# Designing a minibinder for an HxlR family regulator

The target is a bacterial DNA-binding transcriptional regulator of the HxlR family.

Target sequence: MAERKENSTNSVNRKCIVESNDLSYAIDMVGGRWKLLILVNLEKKKLRFNEIRKAMSSITERMLTLQLRELEADGLISRTVYAEVPPRVEYELTEISTELIPIWKKLCAWGARHRKARA

Starting binder: MSAEEEREEQLEMAFSVFRSYRRRNGGVNPEVYEKAREVFRIIRNSEDPEELEEVFDEFEEFLERAQ

In silico complex, binder last:
Amino acid sequence: MAERKENSTNSVNRKCIVESNDLSYAIDMVGGRWKLLILVNLEKKKLRFNEIRKAMSSITERMLTLQLRELEADGLISRTVYAEVPPRVEYELTEISTELIPIWKKLCAWGARHRKARA
Amino acid sequence: MSAEEEREEQLEMAFSVFRSYRRRNGGVNPEVYEKAREVFRIIRNSEDPEELEEVFDEFEEFLERAQ
Repeated sequence: MAERKENSTNSVNRKCIVESNDLSYAIDMVGGRWKLLILVNLEKKKLRFNEIRKAMSSITERMLTLQLRELEADGLISRTVYAEVPPRVEYELTEISTELIPIWKKLCAWGARHRKARA
Repeated sequence: MSAEEEREEQLEMAFSVFRSYRRRNGGVNPEVYEKAREVFRIIRNSEDPEELEEVFDEFEEFLERAQ
């Protein structure tokens, strides 16, 4: 405890807390089994519900409905309803969520390396 | 879908809505905390599919009104 007691200890603790809060926030936004995978499937073009469902065969309709609703509420996807009969609904990444694209690509690359290293 | 897979889905859905509520409201008061504890207990222990279906819908509605 020879650091500037109030400086080093408190400053380091405050910085770690702020950085942990931002990482925790990001995890809350895209964490879990499904949300980031849903965003990945929307990288190239907007998709309809059943197109996302087909790309993600293990997700149920009920779970996909919930995840899409939360992603929309958090501003990570946009939902557009086209006035047709029946209405056509499409989902796409928002501008802010396109910033995740290089991030999840690096995460995918890391995951592939770690899986191979442990095989 | 097996009963265990259904329970896991219900738990995952309940966690998702609870995390979203906590984040959007900056925390959880004691009433919401107790409701969440009860909901998770029911999901973990119930063997009744109708109860599992109903408890999540009730939880979601409760959280919506508690905002």

All the structures and binding outcomes described here are computed predictions, not measurements.

## Along the binder's first helix

What is the verdict on S16->N/V17->K: tighter, looser or the same binding? Far looser than the starting design, the prediction says. In the starting binder, S16 hydrogen-bonds to target E70 and V17 rests against target L66. The variant has no reliable placement on the target. Putting a charged lysine beside a leucine may be costly, but either mutation could be responsible.

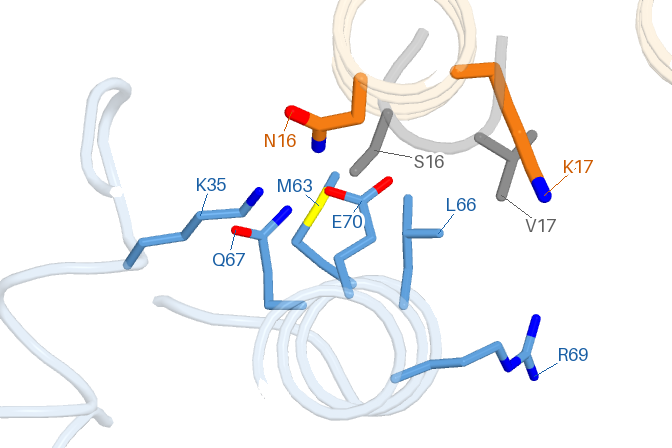
S16->N/V17->K near target L66, Q67 and E70, with old side chains in gray, new ones in orange and target residues in blue. Only one of the repeated predictions is pictured each time, with dashes for its possible hydrogen bonds; the text follows the consensus of the predictions, so the two can differ.

Does E9->S/V17->H retain, exceed or fall short of the binding of the running best, still the starting design? It is predicted to fall far short. Binder E9 lies against target T60 and hydrogen-bonds to it, a reach that serine may lack. Histidine also puts a polar ring where V17 meets target L66. These are inferences, since the variant finds no convincing bound arrangement.

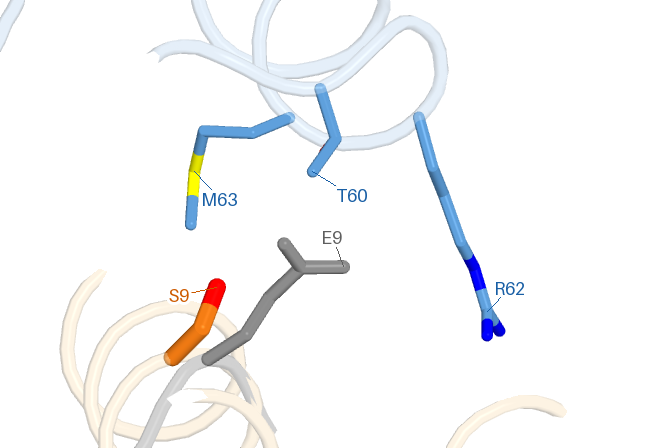
E9->S beside target T60, R62 and M63, with the variant overlaid on the earlier design's pose.

Is binding preserved with E9->S/R19->K? No, predicted binding drops sharply, and the binder's placement becomes uncertain. Binder R19 only grazes target D28 and G31, and lysine keeps its charge. That casts suspicion on losing the bond from E9 to target T60, though the trial does not separate the two mutations.

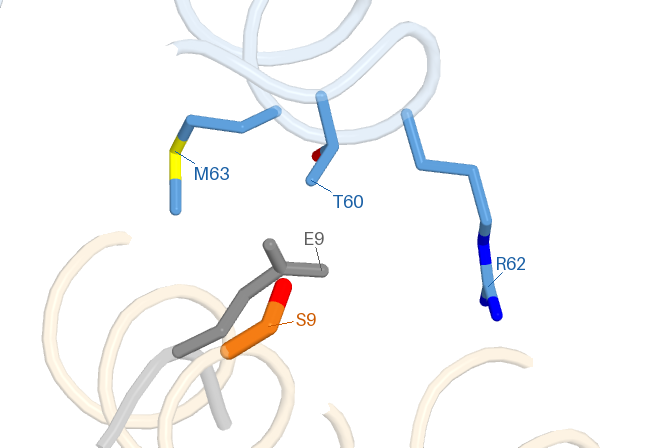
E9->S with target T60, R62 and M63.

Is binding tighter, looser or the same with M13->Y/R23->Q? Much looser in the model, with no dependable complex. Binder M13 nestles among target R62, M63 and L66, while binder R23 lies along target Y25, D28 and M29 and forms a salt bridge with target D74. A rigid tyrosine may fit poorly where a flexible methionine sits, and glutamine has no charge for that bridge.

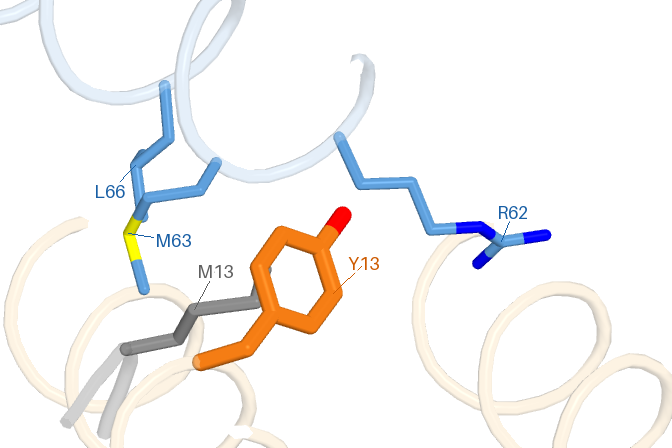
M13->Y among target R62, M63 and L66.

Does E12->L/M13->Q match, beat or trail the running best? Its predicted binding trails by a wide margin, and no clear docking emerges. Binder E12 forms a salt bridge with target R33, hydrogen-bonds to target W34 and leans on target M63. Leucine can supply neither polar interaction, while glutamine brings a polar amide into the largely greasy surroundings of M13.

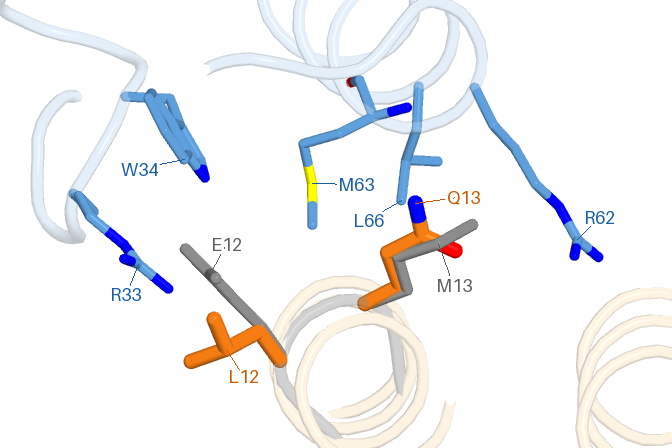
E12->L/M13->Q overlaid on the earlier design's pose, with target R33, W34, R62, M63 and L66.

## Charged side chains on the first and third helices

Does binding hold up with M1->T/R24->L? No, it is predicted to weaken. Binder R24 forms a salt bridge with target D74, which leucine merely brushes. Binder M1 hardly reaches target T60, and threonine makes no lasting contact. Binder S20 now sits against target E70, but the missing salt bridge probably outweighs that gain.

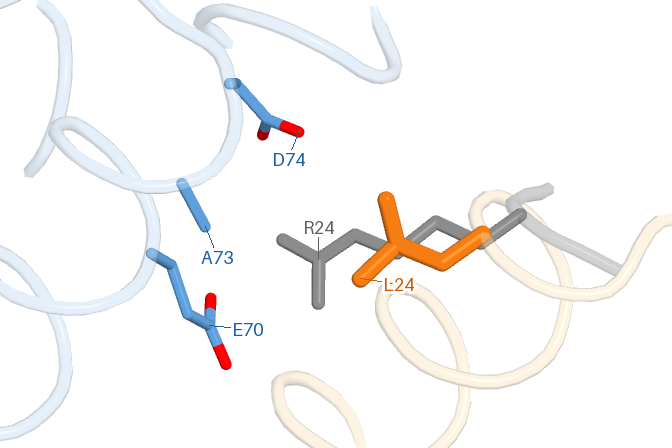
R24->L near target E70, A73 and D74.

Does D57->I/E60->L tighten binding, loosen it or leave it alone? It loosens predicted binding greatly. On the binder's third helix, D57 pairs with target R62 and E60 with target R69. Isoleucine only skims its arginine, and leucine has no stable partner, so the salt bridges appear to be given up for almost no packing in return.

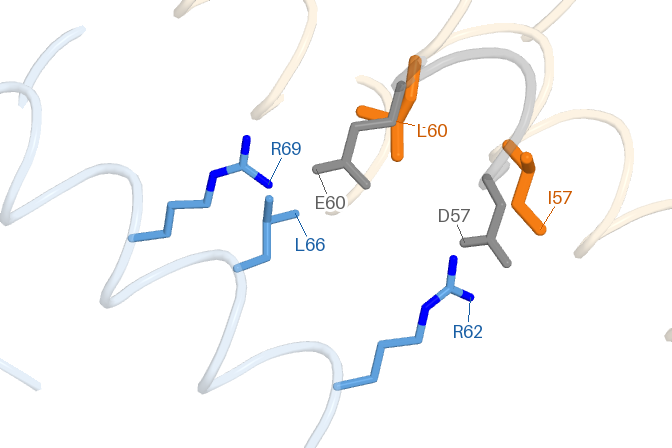
D57->I/E60->L with target R62, L66 and R69.

Does E6->I/E9->D retain, exceed or fall short of the running best's binding? It falls short in the prediction. Binder position 6 has no consistent contact before or after. Aspartate at position 9 keeps the hydrogen bond to target T60 but no longer nestles against it, suggesting that glutamate's extra carbon is useful.

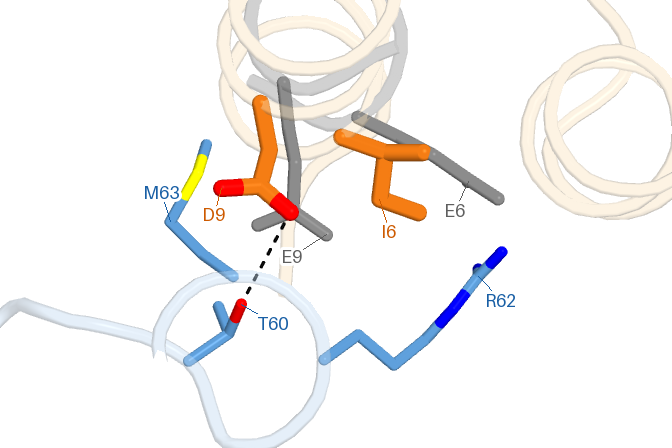
E6->I/E9->D with target T60, R62 and M63.

## Around target T60, M63 and L66

Is binding preserved with M13->E/F56->W? No, it is predicted to be far weaker, without a trustworthy bound structure. Binder M13 and F56 both press on target L66, from different helices. Glutamate would bring a charge into this hydrophobic cluster, and the larger tryptophan might crowd it.

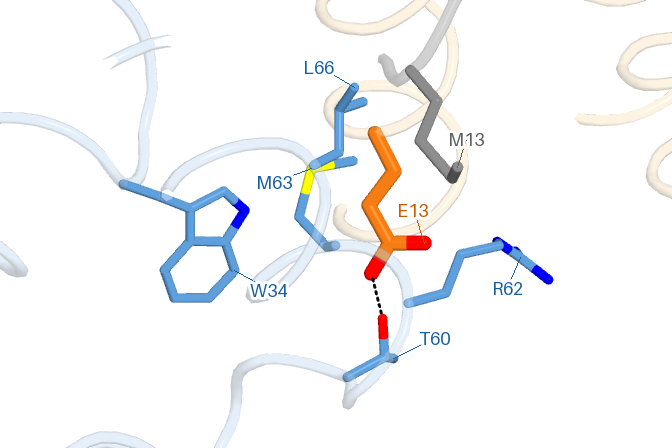
M13->E near target W34, T60, R62, M63 and L66.

What is the call on M1->W/E9->M: tighter, looser or unchanged? Far looser, according to the model, which cannot place the binder with confidence. Methionine is about as long as E9 but lacks its carboxylate for bonding to target T60. A bulky tryptophan replacing binder M1, which only grazes that threonine, may also contribute.

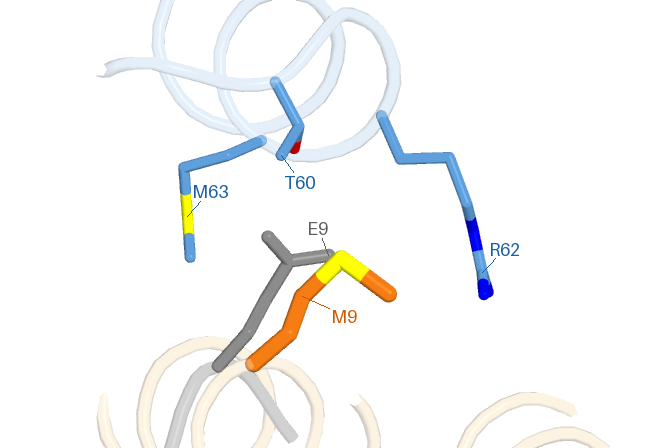
E9->M beside target T60, R62 and M63.

Does E9->K/M13->W equal, surpass or lag the running best? It lags far behind in computed binding, and its position on the target is unresolved. Lysine reverses the charge next to target T60, close to the positive target R62. Tryptophan may be too large for the space M13 occupies against target M63 and L66.

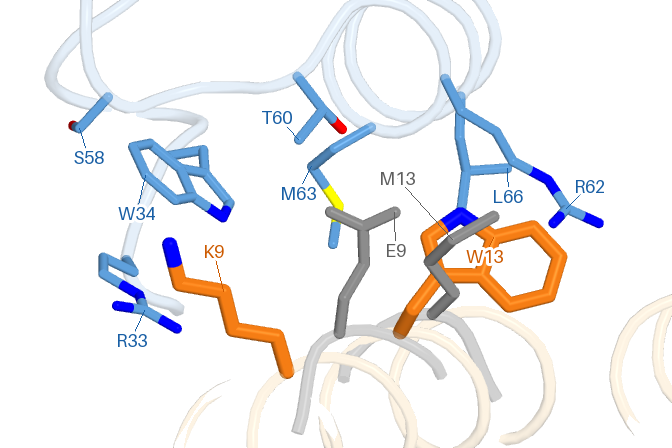
E9->K/M13->W overlaid on the earlier design's pose, near target T60, R62, M63 and L66.

Is binding maintained with E9->P/S16->V? No, the predicted loss is large, and no settled complex forms. Neither new side chain can make the hydrogen bonds that E9 offers target T60 and S16 offers target E70. Proline may also distort the binder's first helix.

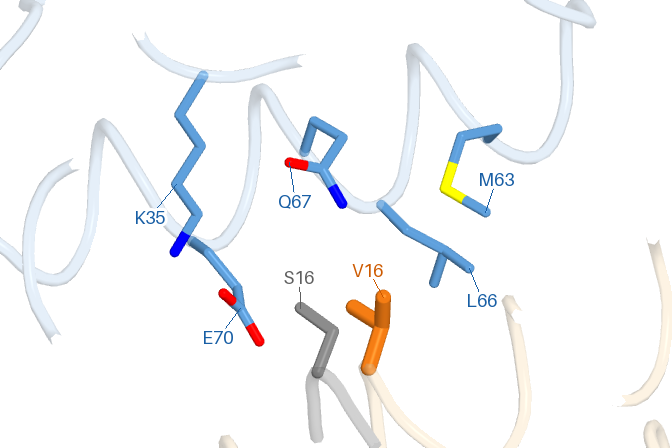
S16->V near target M63, L66, Q67 and E70.

Does E12->D/R19->Q bind more tightly, more loosely or about the same? Much more loosely, by prediction, with no well-defined docking. Aspartate keeps the charge of E12 but may be too short to reach target R33 and W34. Glutamine also removes the positive charge of R19 near target D28, so the cause remains open.

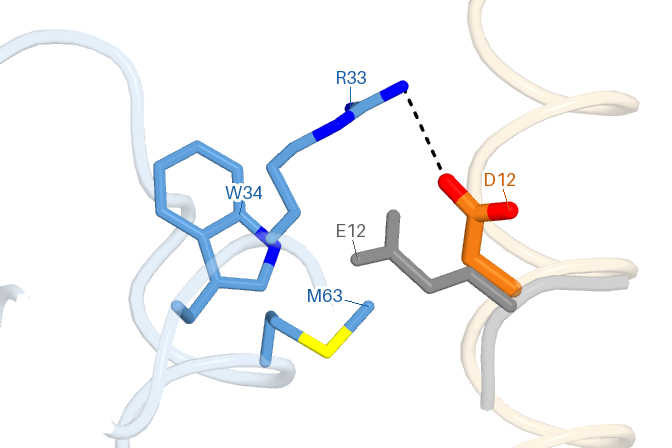
E12->D with target R33, W34 and M63.

## Facing target R62, R69 and E70

Does S20->G/E53->H retain, exceed or fall short of the running best's binding? It exceeds it in the prediction, and both mutations are carried forward. Binder E53 scarcely meets target R62, whereas histidine lies against it and hydrogen-bonds with it, including through the backbone. Glycine gives up the hydrogen bond from S20 to target E70, and binder S16 loses its bond to that glutamate too.

In exchange, binder R24 gains a salt bridge with target E70 and contact with target A73, and binder R23 gains a salt bridge with target D28. Removing the serine side chain may let the helix settle differently, but neither mutation can be credited alone.

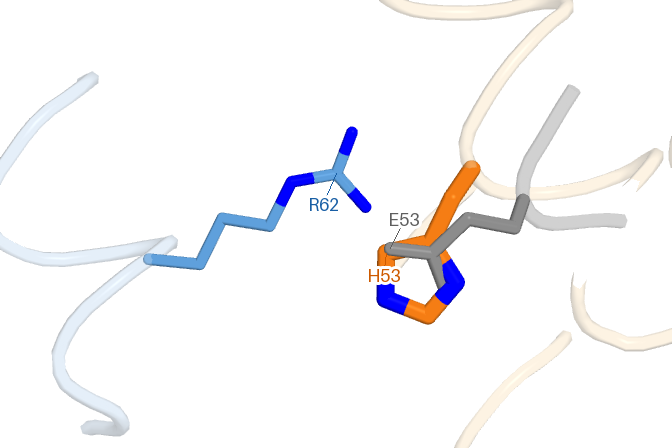
E53->H beside target R62.

Is binding preserved when A3->L/E60->Y is added to this new running best? It is preserved and improved in the model, so these mutations stay as well. Binder position 3 makes no steady contact either way. Tyrosine trades the salt bridge from E60 to target R69 for packing against target L66 and R69, while binder H53 loses some hydrogen bonding to target R62 but keeps the backbone link.

The tyrosine is the likelier source of the gain. Its broad ring can cover nonpolar surface on both leucine and arginine, contact that the earlier E60->L does not achieve.

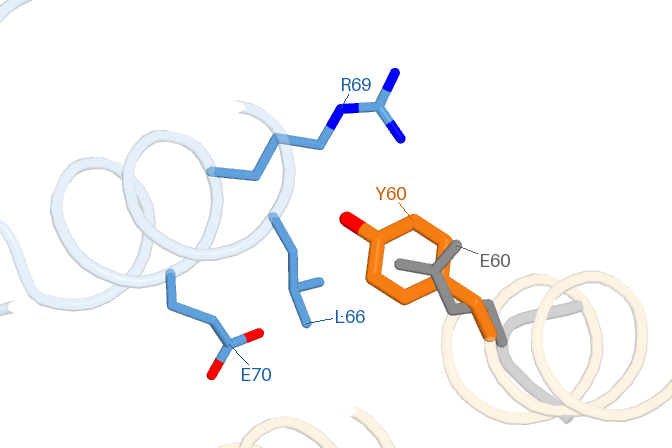
E60->Y with target L66, R69 and E70.

What is the verdict on Q10->H/F56->S: tighter, looser or the same? Predicted binding is far looser, so the running best stands. In that design, binder Q10 hydrogen-bonds to target R62, which histidine only brushes. Serine loses the contact that F56 makes with target L66.

The effects spread to other binder residues: V17 comes off target L66, H53 loses its backbone hydrogen bond with target R62, and Y60 no longer rests on target R69. F56 may brace this whole cluster, though Q10 could share the responsibility.

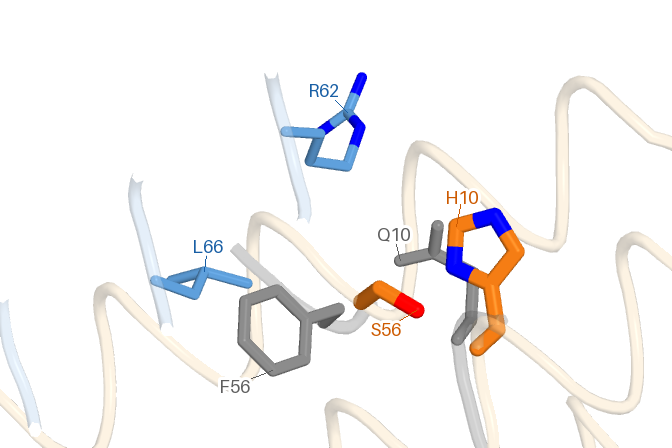
Q10->H/F56->S with target R62 and L66.

## The interface as a whole

The best design overall carries A3->L/S20->G/E53->H/E60->Y. It is predicted to bind far better than the starting design, with a confidently modelled interface.

Final binder: MSLEEEREEQLEMAFSVFRGYRRRNGGVNPEVYEKAREVFRIIRNSEDPEELHEVFDEFYEFLERAQ

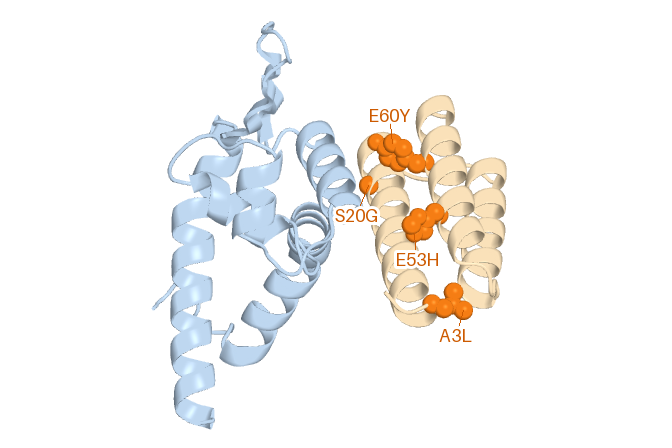
The final complex, with the target in pale blue, the binder in pale orange and side chains that differ from the start as orange spheres.

The predictions favor a hydrophobic center on target L66, surrounded by binder M13, V17, F56 and Y60. That means a flexible nonpolar side chain at position 13, a compact one at 17, and aromatic rings at 56 and 60.

Around this center, they favor polar side chains with the charge and reach to meet their partners. Binder E9 and E12 are best left as glutamates, the first for target T60 and the second for target R33 and W34. Binder Q10, H53 and D57 engage target R62, and binder S16 hydrogen-bonds to target Q67. Binder R19, R23 and R24, with a small G20 among them, face the acidic target residues D28, E70 and D74.

Because every trial changes two residues, lessons about single positions remain inferences. Even so, the predictions argue against shortening binder E9 or E12, putting polar, charged or bulky replacements at positions 13 and 17, shrinking F56, or giving up a salt bridge for a nonpolar side chain that finds little to rest against.